# Side-chain swaps in a nanobody against a DUF6894 protein

Our starting design was a nanobody, modelled with its three CDR loops and part of its framework against a DUF6894 family protein from the Sinorhizobium/Ensifer group.

Target sequence: MRRYLFNIYAAGVVSRDEVGRKYPSDGPAVAYGQRIVDELTKDDDYRDAVIDVITASGRLVARLISSEAPLVYHVGQPTRQVSLH

Starting nanobody: EVQLVESGGGLVQPGGSLRLSCAASGFTPGLFTLGWFRQAPGQEREFVAAINWSFGDTDYSDSAEGRFTISRDNAKNTVYLQMNSLKPEDTGVYFCARRDLLQRGRENMVWGQGTQVTVSS

Predicted starting complex, target first:
Amino acid sequence: MRRYLFNIYAAGVVSRDEVGRKYPSDGPAVAYGQRIVDELTKDDDYRDAVIDVITASGRLVARLISSEAPLVYHVGQPTRQVSLH
Amino acid sequence: EVQLVESGGGLVQPGGSLRLSCAASGFTPGLFTLGWFRQAPGQEREFVAAINWSFGDTDYSDSAEGRFTISRDNAKNTVYLQMNSLKPEDTGVYFCARRDLLQRGRENMVWGQGTQVTVSS
Repeated sequence: MRRYLFNIYAAGVVSRDEVGRKYPSDGPAVAYGQRIVDELTKDDDYRDAVIDVITASGRLVARLISSEAPLVYHVGQPTRQVSLH
Repeated sequence: EVQLVESGGGLVQPGGSLRLSCAASGFTPGLFTLGWFRQAPGQEREFVAAINWSFGDTDYSDSAEGRFTISRDNAKNTVYLQMNSLKPEDTGVYFCARRDLLQRGRENMVWGQGTQVTVSS
């Protein structure tokens, strides 16, 4: 079991997780974070919410946005827009 | 405004069980956890267990894992902590706490008044 932190960035606010949650590996932790960000973004006020999943040691596991993020067209095909740098 | 009222504390012998209840009133919508912290004399409050109110996901401290079970009754806005195999080290005041996932600093937590749990021979 490893403790993961779930920092939330929404509506110009930063909510830092100082308690965290235990998961056996990165996968379940990311799955939890994804459920949270998807629920948050149902509220229009928080549609741009982002969640960082971080290990207690400080390693960034994933940066999560809504699974329904807007499509972005590239030459020849639409793709899901992903937060870039 | 949210108010939290704990009950179910008491004196119990080592190896015994207690069930704590926390009734919430004045619920506001949002993503939050409802759960339990405890405080022994001269120590800081420490995390025991919490449940995510929207999804039912639970989390436990290392000391609670395998012995304590958190559960909820959504219709009554109530969370429970079933404490089994109690040890003297579990002695302390148990506080119900609501933690909003968007504002998780300790200054933003809603706390109950606490219920005393004493594990002694």

CDR1 and CDR2 leaned on the target helix bearing Tyr32, Arg35 and Leu40. Acidic binder residues in and just after CDR2 met target Arg3, Lys22 and Arg35, while CDR3 lay along target Ser15 and Asp17. Numbering here is sequential along each chain and follows no antibody scheme. All structures and outcomes were computed, and none was checked by experiment.

## D57L

The first swap, D57L in CDR2, was predicted to be deleterious relative to the parent, meaning the best design so far. Binder Asp57 had rested against target Tyr32 and formed a salt bridge with Arg35. The variant could not be placed reliably, so blaming the missing charge is only an inference.

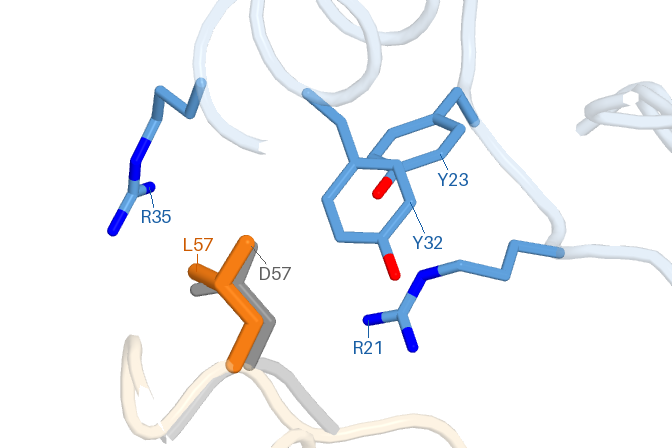
D57L near target Arg21, Tyr23, Tyr32 and Arg35, with the old side chain gray, the new one orange and target residues blue. Only one of the repeated predictions is pictured each time, with dashes for its possible hydrogen bonds; the text follows the consensus of the predictions, so the two can differ.

## R104L

In CDR3, R104L was predicted to be beneficial and became the parent. Binder Arg104 had hydrogen-bonded to target Phe6 and Ser15, touched Ile8 and paired with Asp17. Leucine instead lay against target Tyr46, while binder Tyr60 gained a backbone hydrogen bond to target Arg3. Perhaps arginine's bulk cost more than its polar contacts repaid.

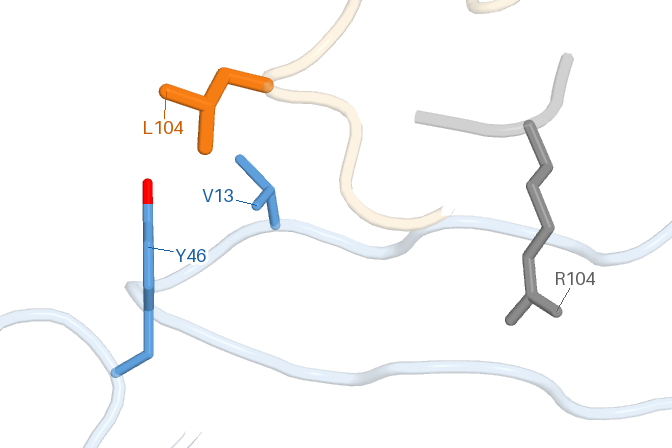
R104L near target Val13 and Tyr46, with the old binder laid onto the new pose.

## L31Y

The prediction for L31Y in CDR1 was deleterious, so leucine stayed. Binder Leu31 had touched Ile36, Glu39 and Leu40 on the target helix, and tyrosine kept only Glu39. Losing that hydrophobic fit plausibly outweighed the new contacts made by binder Leu104.

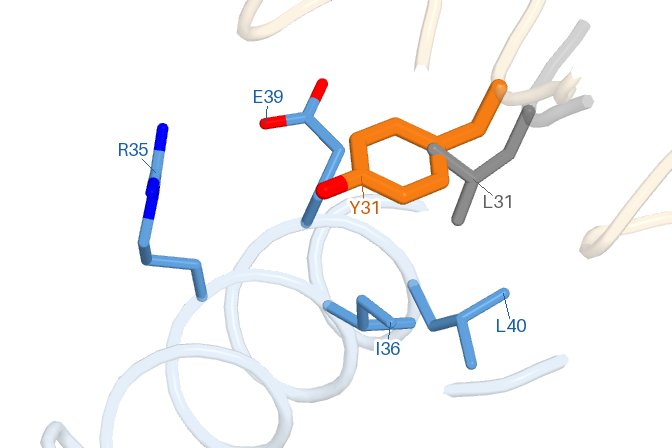
L31Y beside target Arg35, Ile36, Glu39 and Leu40.

## T33D

Nearby, T33D was predicted to be beneficial and joined R104L in the parent. Binder Thr33 had lacked a consistent partner, whereas aspartate formed a salt bridge with target Arg21. Backbone hydrogen bonds also appeared from binder Asp57 to target Arg21 and from binder Leu102 to target Ser15, although some helix contacts faded. The added charge pair probably contributed to the gain.

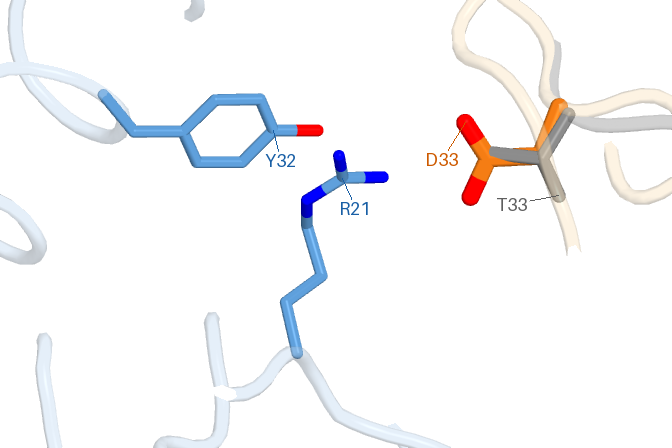
T33D with target Arg21 and Tyr32.

## N52Y

N52Y in CDR2 was predicted to be strongly deleterious and was dropped. Binder Asn52 had only grazed target Arg21, Tyr32 and Ile36. Tyrosine pressed against Arg21, which lost both its salt bridge with binder Asp33 and its backbone bond with binder Asp57. The ring seemingly crowded a spot where a small residue had left its neighbours room to work.

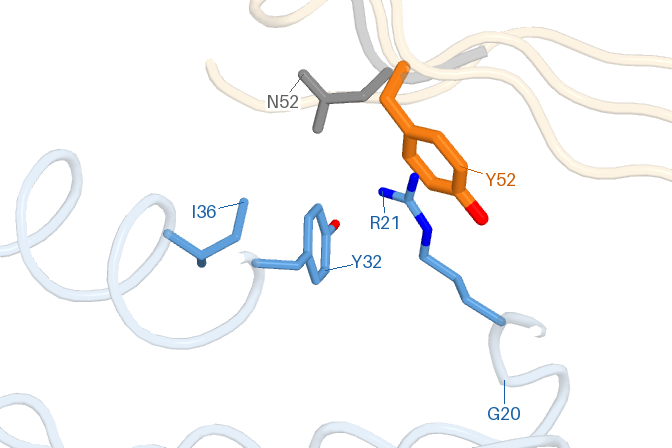
N52Y among target Gly20, Arg21, Tyr32 and Ile36.

## L31Y with Asp33 present

On the parent carrying T33D, L31Y was predicted to be neutral and was not retained. Tyrosine preserved leucine's contacts with target Glu39 and Leu40, reached Tyr46 and hydrogen-bonded to Asp43. However, the binder lost the Asp33 salt bridge and backbone bonds from Asp57 and Leu102, so gains and losses apparently cancelled. The same swap had thus fared differently in different parents.

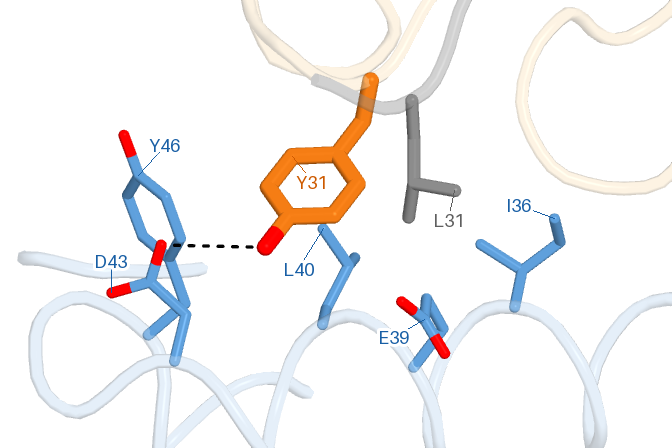
L31Y with target Ile36, Glu39, Leu40, Asp43 and Tyr46.

## F55E

Back in CDR2, F55E came out as deleterious in the prediction, leaving the parent unchanged. Binder Phe55 had covered target Arg35, Ile36 and Glu39, while glutamate offered only a salt bridge to Arg35. Binder Leu101 and Leu102 also lost their backbone bonds to target Ser15. A charge pair seemed a poor substitute for broad packing on the helix.

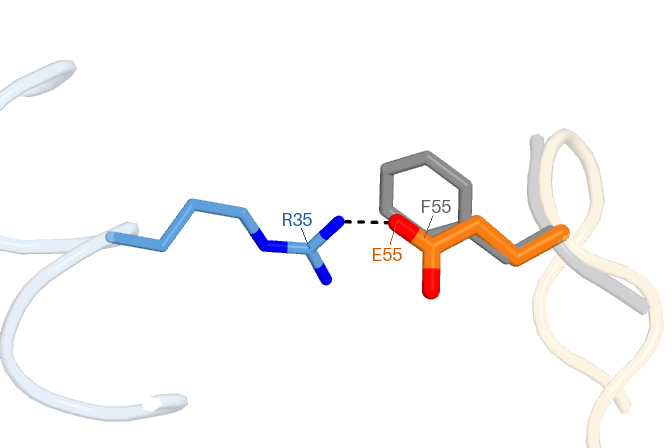
F55E beside target Arg35, with the old binder superimposed on the new pose.

## D59Y

D59Y, also in CDR2, was predicted to be strongly deleterious. Binder Asp59 had formed a salt bridge with target Arg3, touched Arg21 and hydrogen-bonded to the backbone of Lys22. Tyrosine retained only the Arg21 contact, and the neighbouring backbone bonds from binder Asp57 and Tyr60 disappeared. This suggested that aspartate helped hold the whole stretch in place.

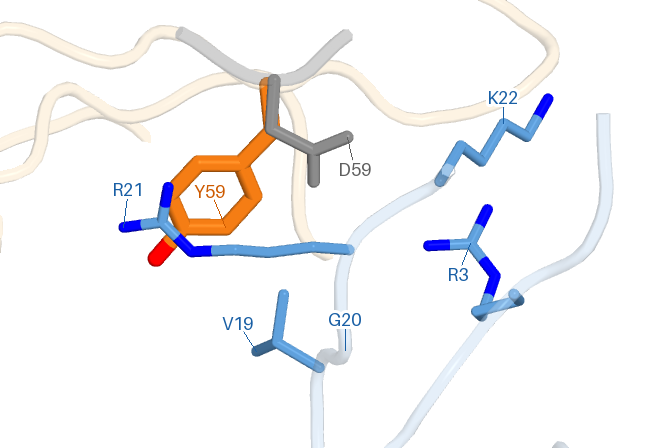
D59Y near target Arg3 and Val19 through Lys22.

## L102T

The CDR3 swap L102T was predicted to be neutral, and the parent kept leucine. Threonine maintained the backbone bond to target Ser15 and the contact with Tyr46, but no longer reached Leu40. Binder Leu101 also lost its bond to target Ser15. Those losses appeared tolerable while position 102 itself stayed anchored.

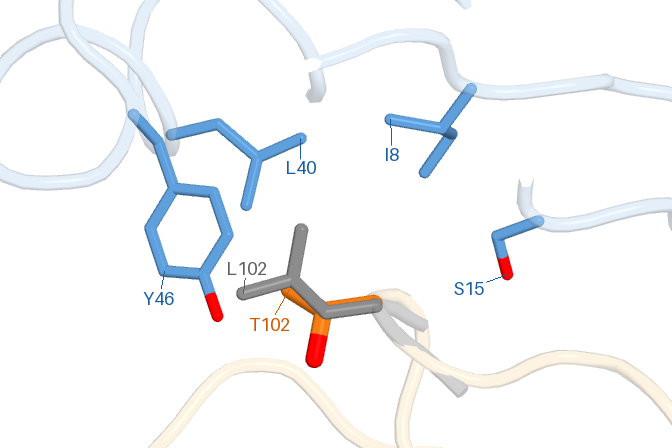
L102T with target Ile8, Ser15, Leu40 and Tyr46.

## D59I

For D59I, the predicted effect was strongly deleterious. Isoleucine still touched target Arg21, but its hydrocarbon side chain could neither pair with Arg3 nor accept a hydrogen bond from Lys22. Binder Asp57 and Tyr60 again lost their backbone bonds, so tyrosine's size alone was unlikely to explain the earlier result.

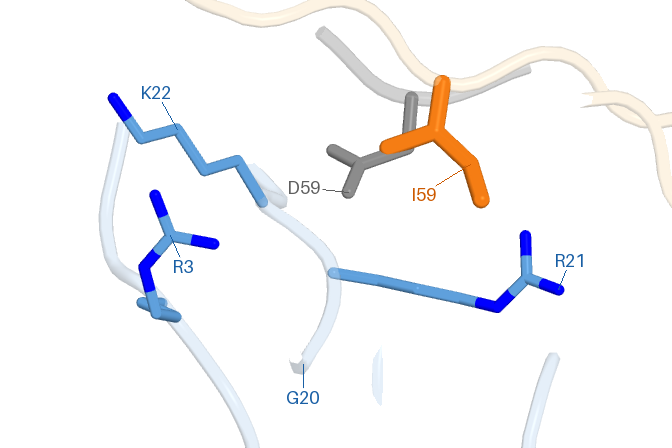
D59I beside target Arg3, Gly20, Arg21 and Lys22.

## D59F

The D59F variant was predicted to be strongly deleterious too. Phenylalanine lay against target Val19 and Arg21, and binder Asp62 picked up a salt bridge to target Arg3. Yet aspartate's bond to target Lys22 was gone, along with the flanking backbone bonds. An acid elsewhere apparently could not stand in for this one.

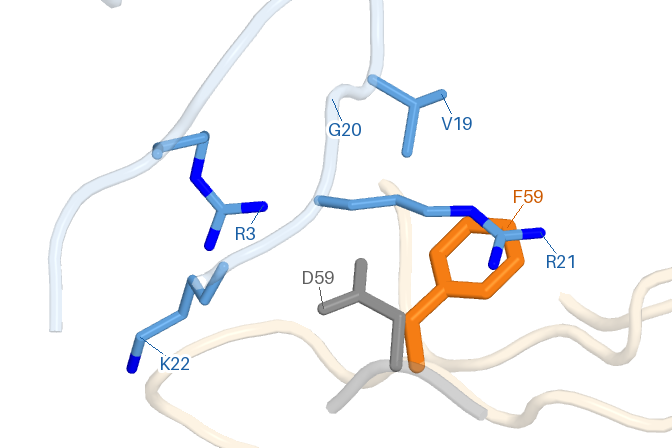
D59F with target Arg3 and Val19 through Lys22.

## L104A

L104A was predicted to be strongly beneficial and was carried forward with T33D. In the parent, binder Leu104 had by now settled against target Ser15, Arg16 and Asp17, with a backbone bond to Ser15. Alanine kept just that bond, and nothing was gained elsewhere, so the contacts did not explain the improvement. The progression from arginine to leucine to alanine suggested that a smaller side chain let CDR3 sit more comfortably.

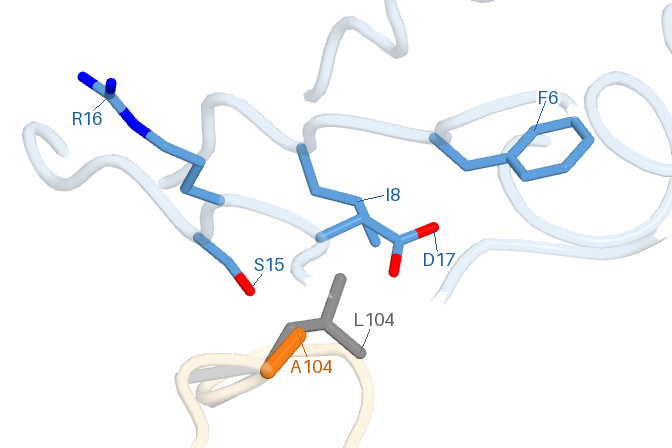
L104A among target Phe6, Ile8, Ser15, Arg16 and Asp17.

## D59R

Reversing a charge with D59R was predicted to be strongly deleterious. Arginine gave up aspartate's bonds to target Arg3 and Lys22 and put positive charge beside target Arg21. Binder Asp57 switched its salt bridge from target Arg35 to Arg21 and lost its backbone bond. Repulsion may have contributed, but the feature shared by all the swaps here was the missing carboxylate.

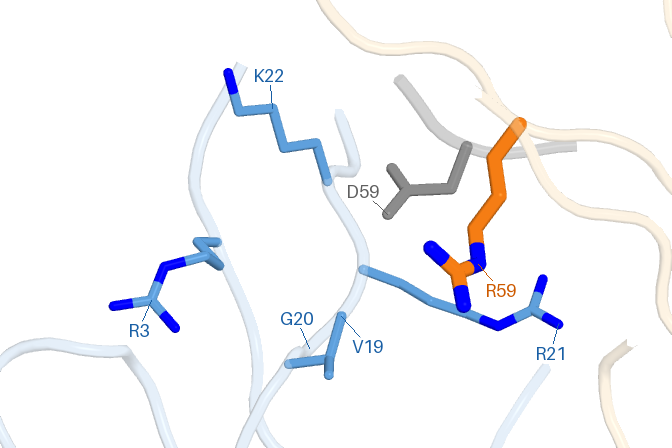
D59R beside target Arg3 and Val19 through Lys22.

## Q103R

With Q103R in CDR3, the prediction was neutral, and glutamine stayed. Both residues made the same backbone hydrogen bond to target Ser15. Because that bond used the binder's main chain, the side chain probably mattered little.

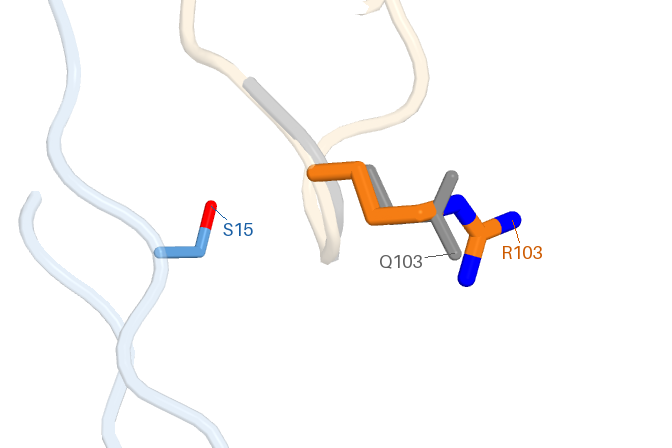
Q103R next to target Ser15.

## R106S

Further along CDR3, R106S was predicted to be neutral and was not adopted. Serine preserved arginine's backbone bond to target Glu18 and added a side-chain hydrogen bond to it. Meanwhile, binder Asp33 lost its salt bridge with target Arg21, possibly offsetting that gain.

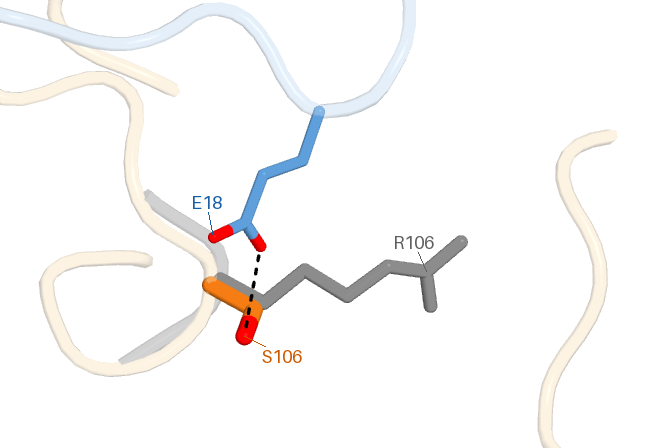
R106S next to target Glu18.

## L102S

L102S was predicted to be strongly deleterious, so the parent stood. Serine touched target Tyr46 and made a backbone bond to it, but gave up leucine's hold on Leu40 and Ser15. Binder Leu101 and Ala104 also lost their backbone bonds to target Ser15. Since threonine had been tolerated, albeit in an earlier parent, some nonpolar bulk here may have kept the loop aligned.

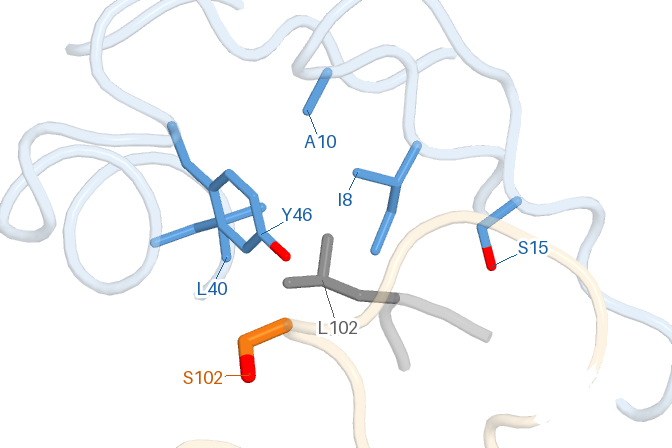
L102S among target Ile8, Ala10, Ser15, Leu40 and Tyr46.

## T33D and R104A together

The best design differed from the start by T33D and R104A, the latter reached by way of leucine. Together they were predicted to be strongly beneficial, and the interface was modelled with confidence.

Final nanobody: EVQLVESGGGLVQPGGSLRLSCAASGFTPGLFDLGWFRQAPGQEREFVAAINWSFGDTDYSDSAEGRFTISRDNAKNTVYLQMNSLKPEDTGVYFCARRDLLQAGRENMVWGQGTQVTVSS

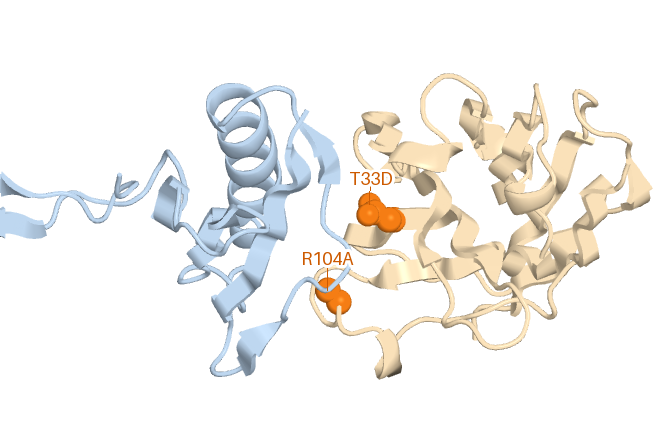
The whole final complex, with the target pale blue, the binder pale orange and side chains that differ from the start as orange spheres.

So what did this target want from a binder? The predictions favored acidic side chains facing its basic patch: binder Asp33 with target Arg21, Asp57 with Arg35, and above all Asp59 with Arg3 and the Lys22 backbone. Against the target helix, they favored hydrophobic packing from binder Leu31 and Phe55. In CDR3, they favored backbone bonds to target Ser15, with a small residue at binder position 104 and leucine or threonine at 102, while 103 and 106 each tolerated the swap tried.

The binder changes to avoid, by the same predictions, were removing the acid at 57 or 59, putting a bulky ring at 52, trading the ring at 55 for an acid, shrinking 102 to serine, and placing a long side chain at 104.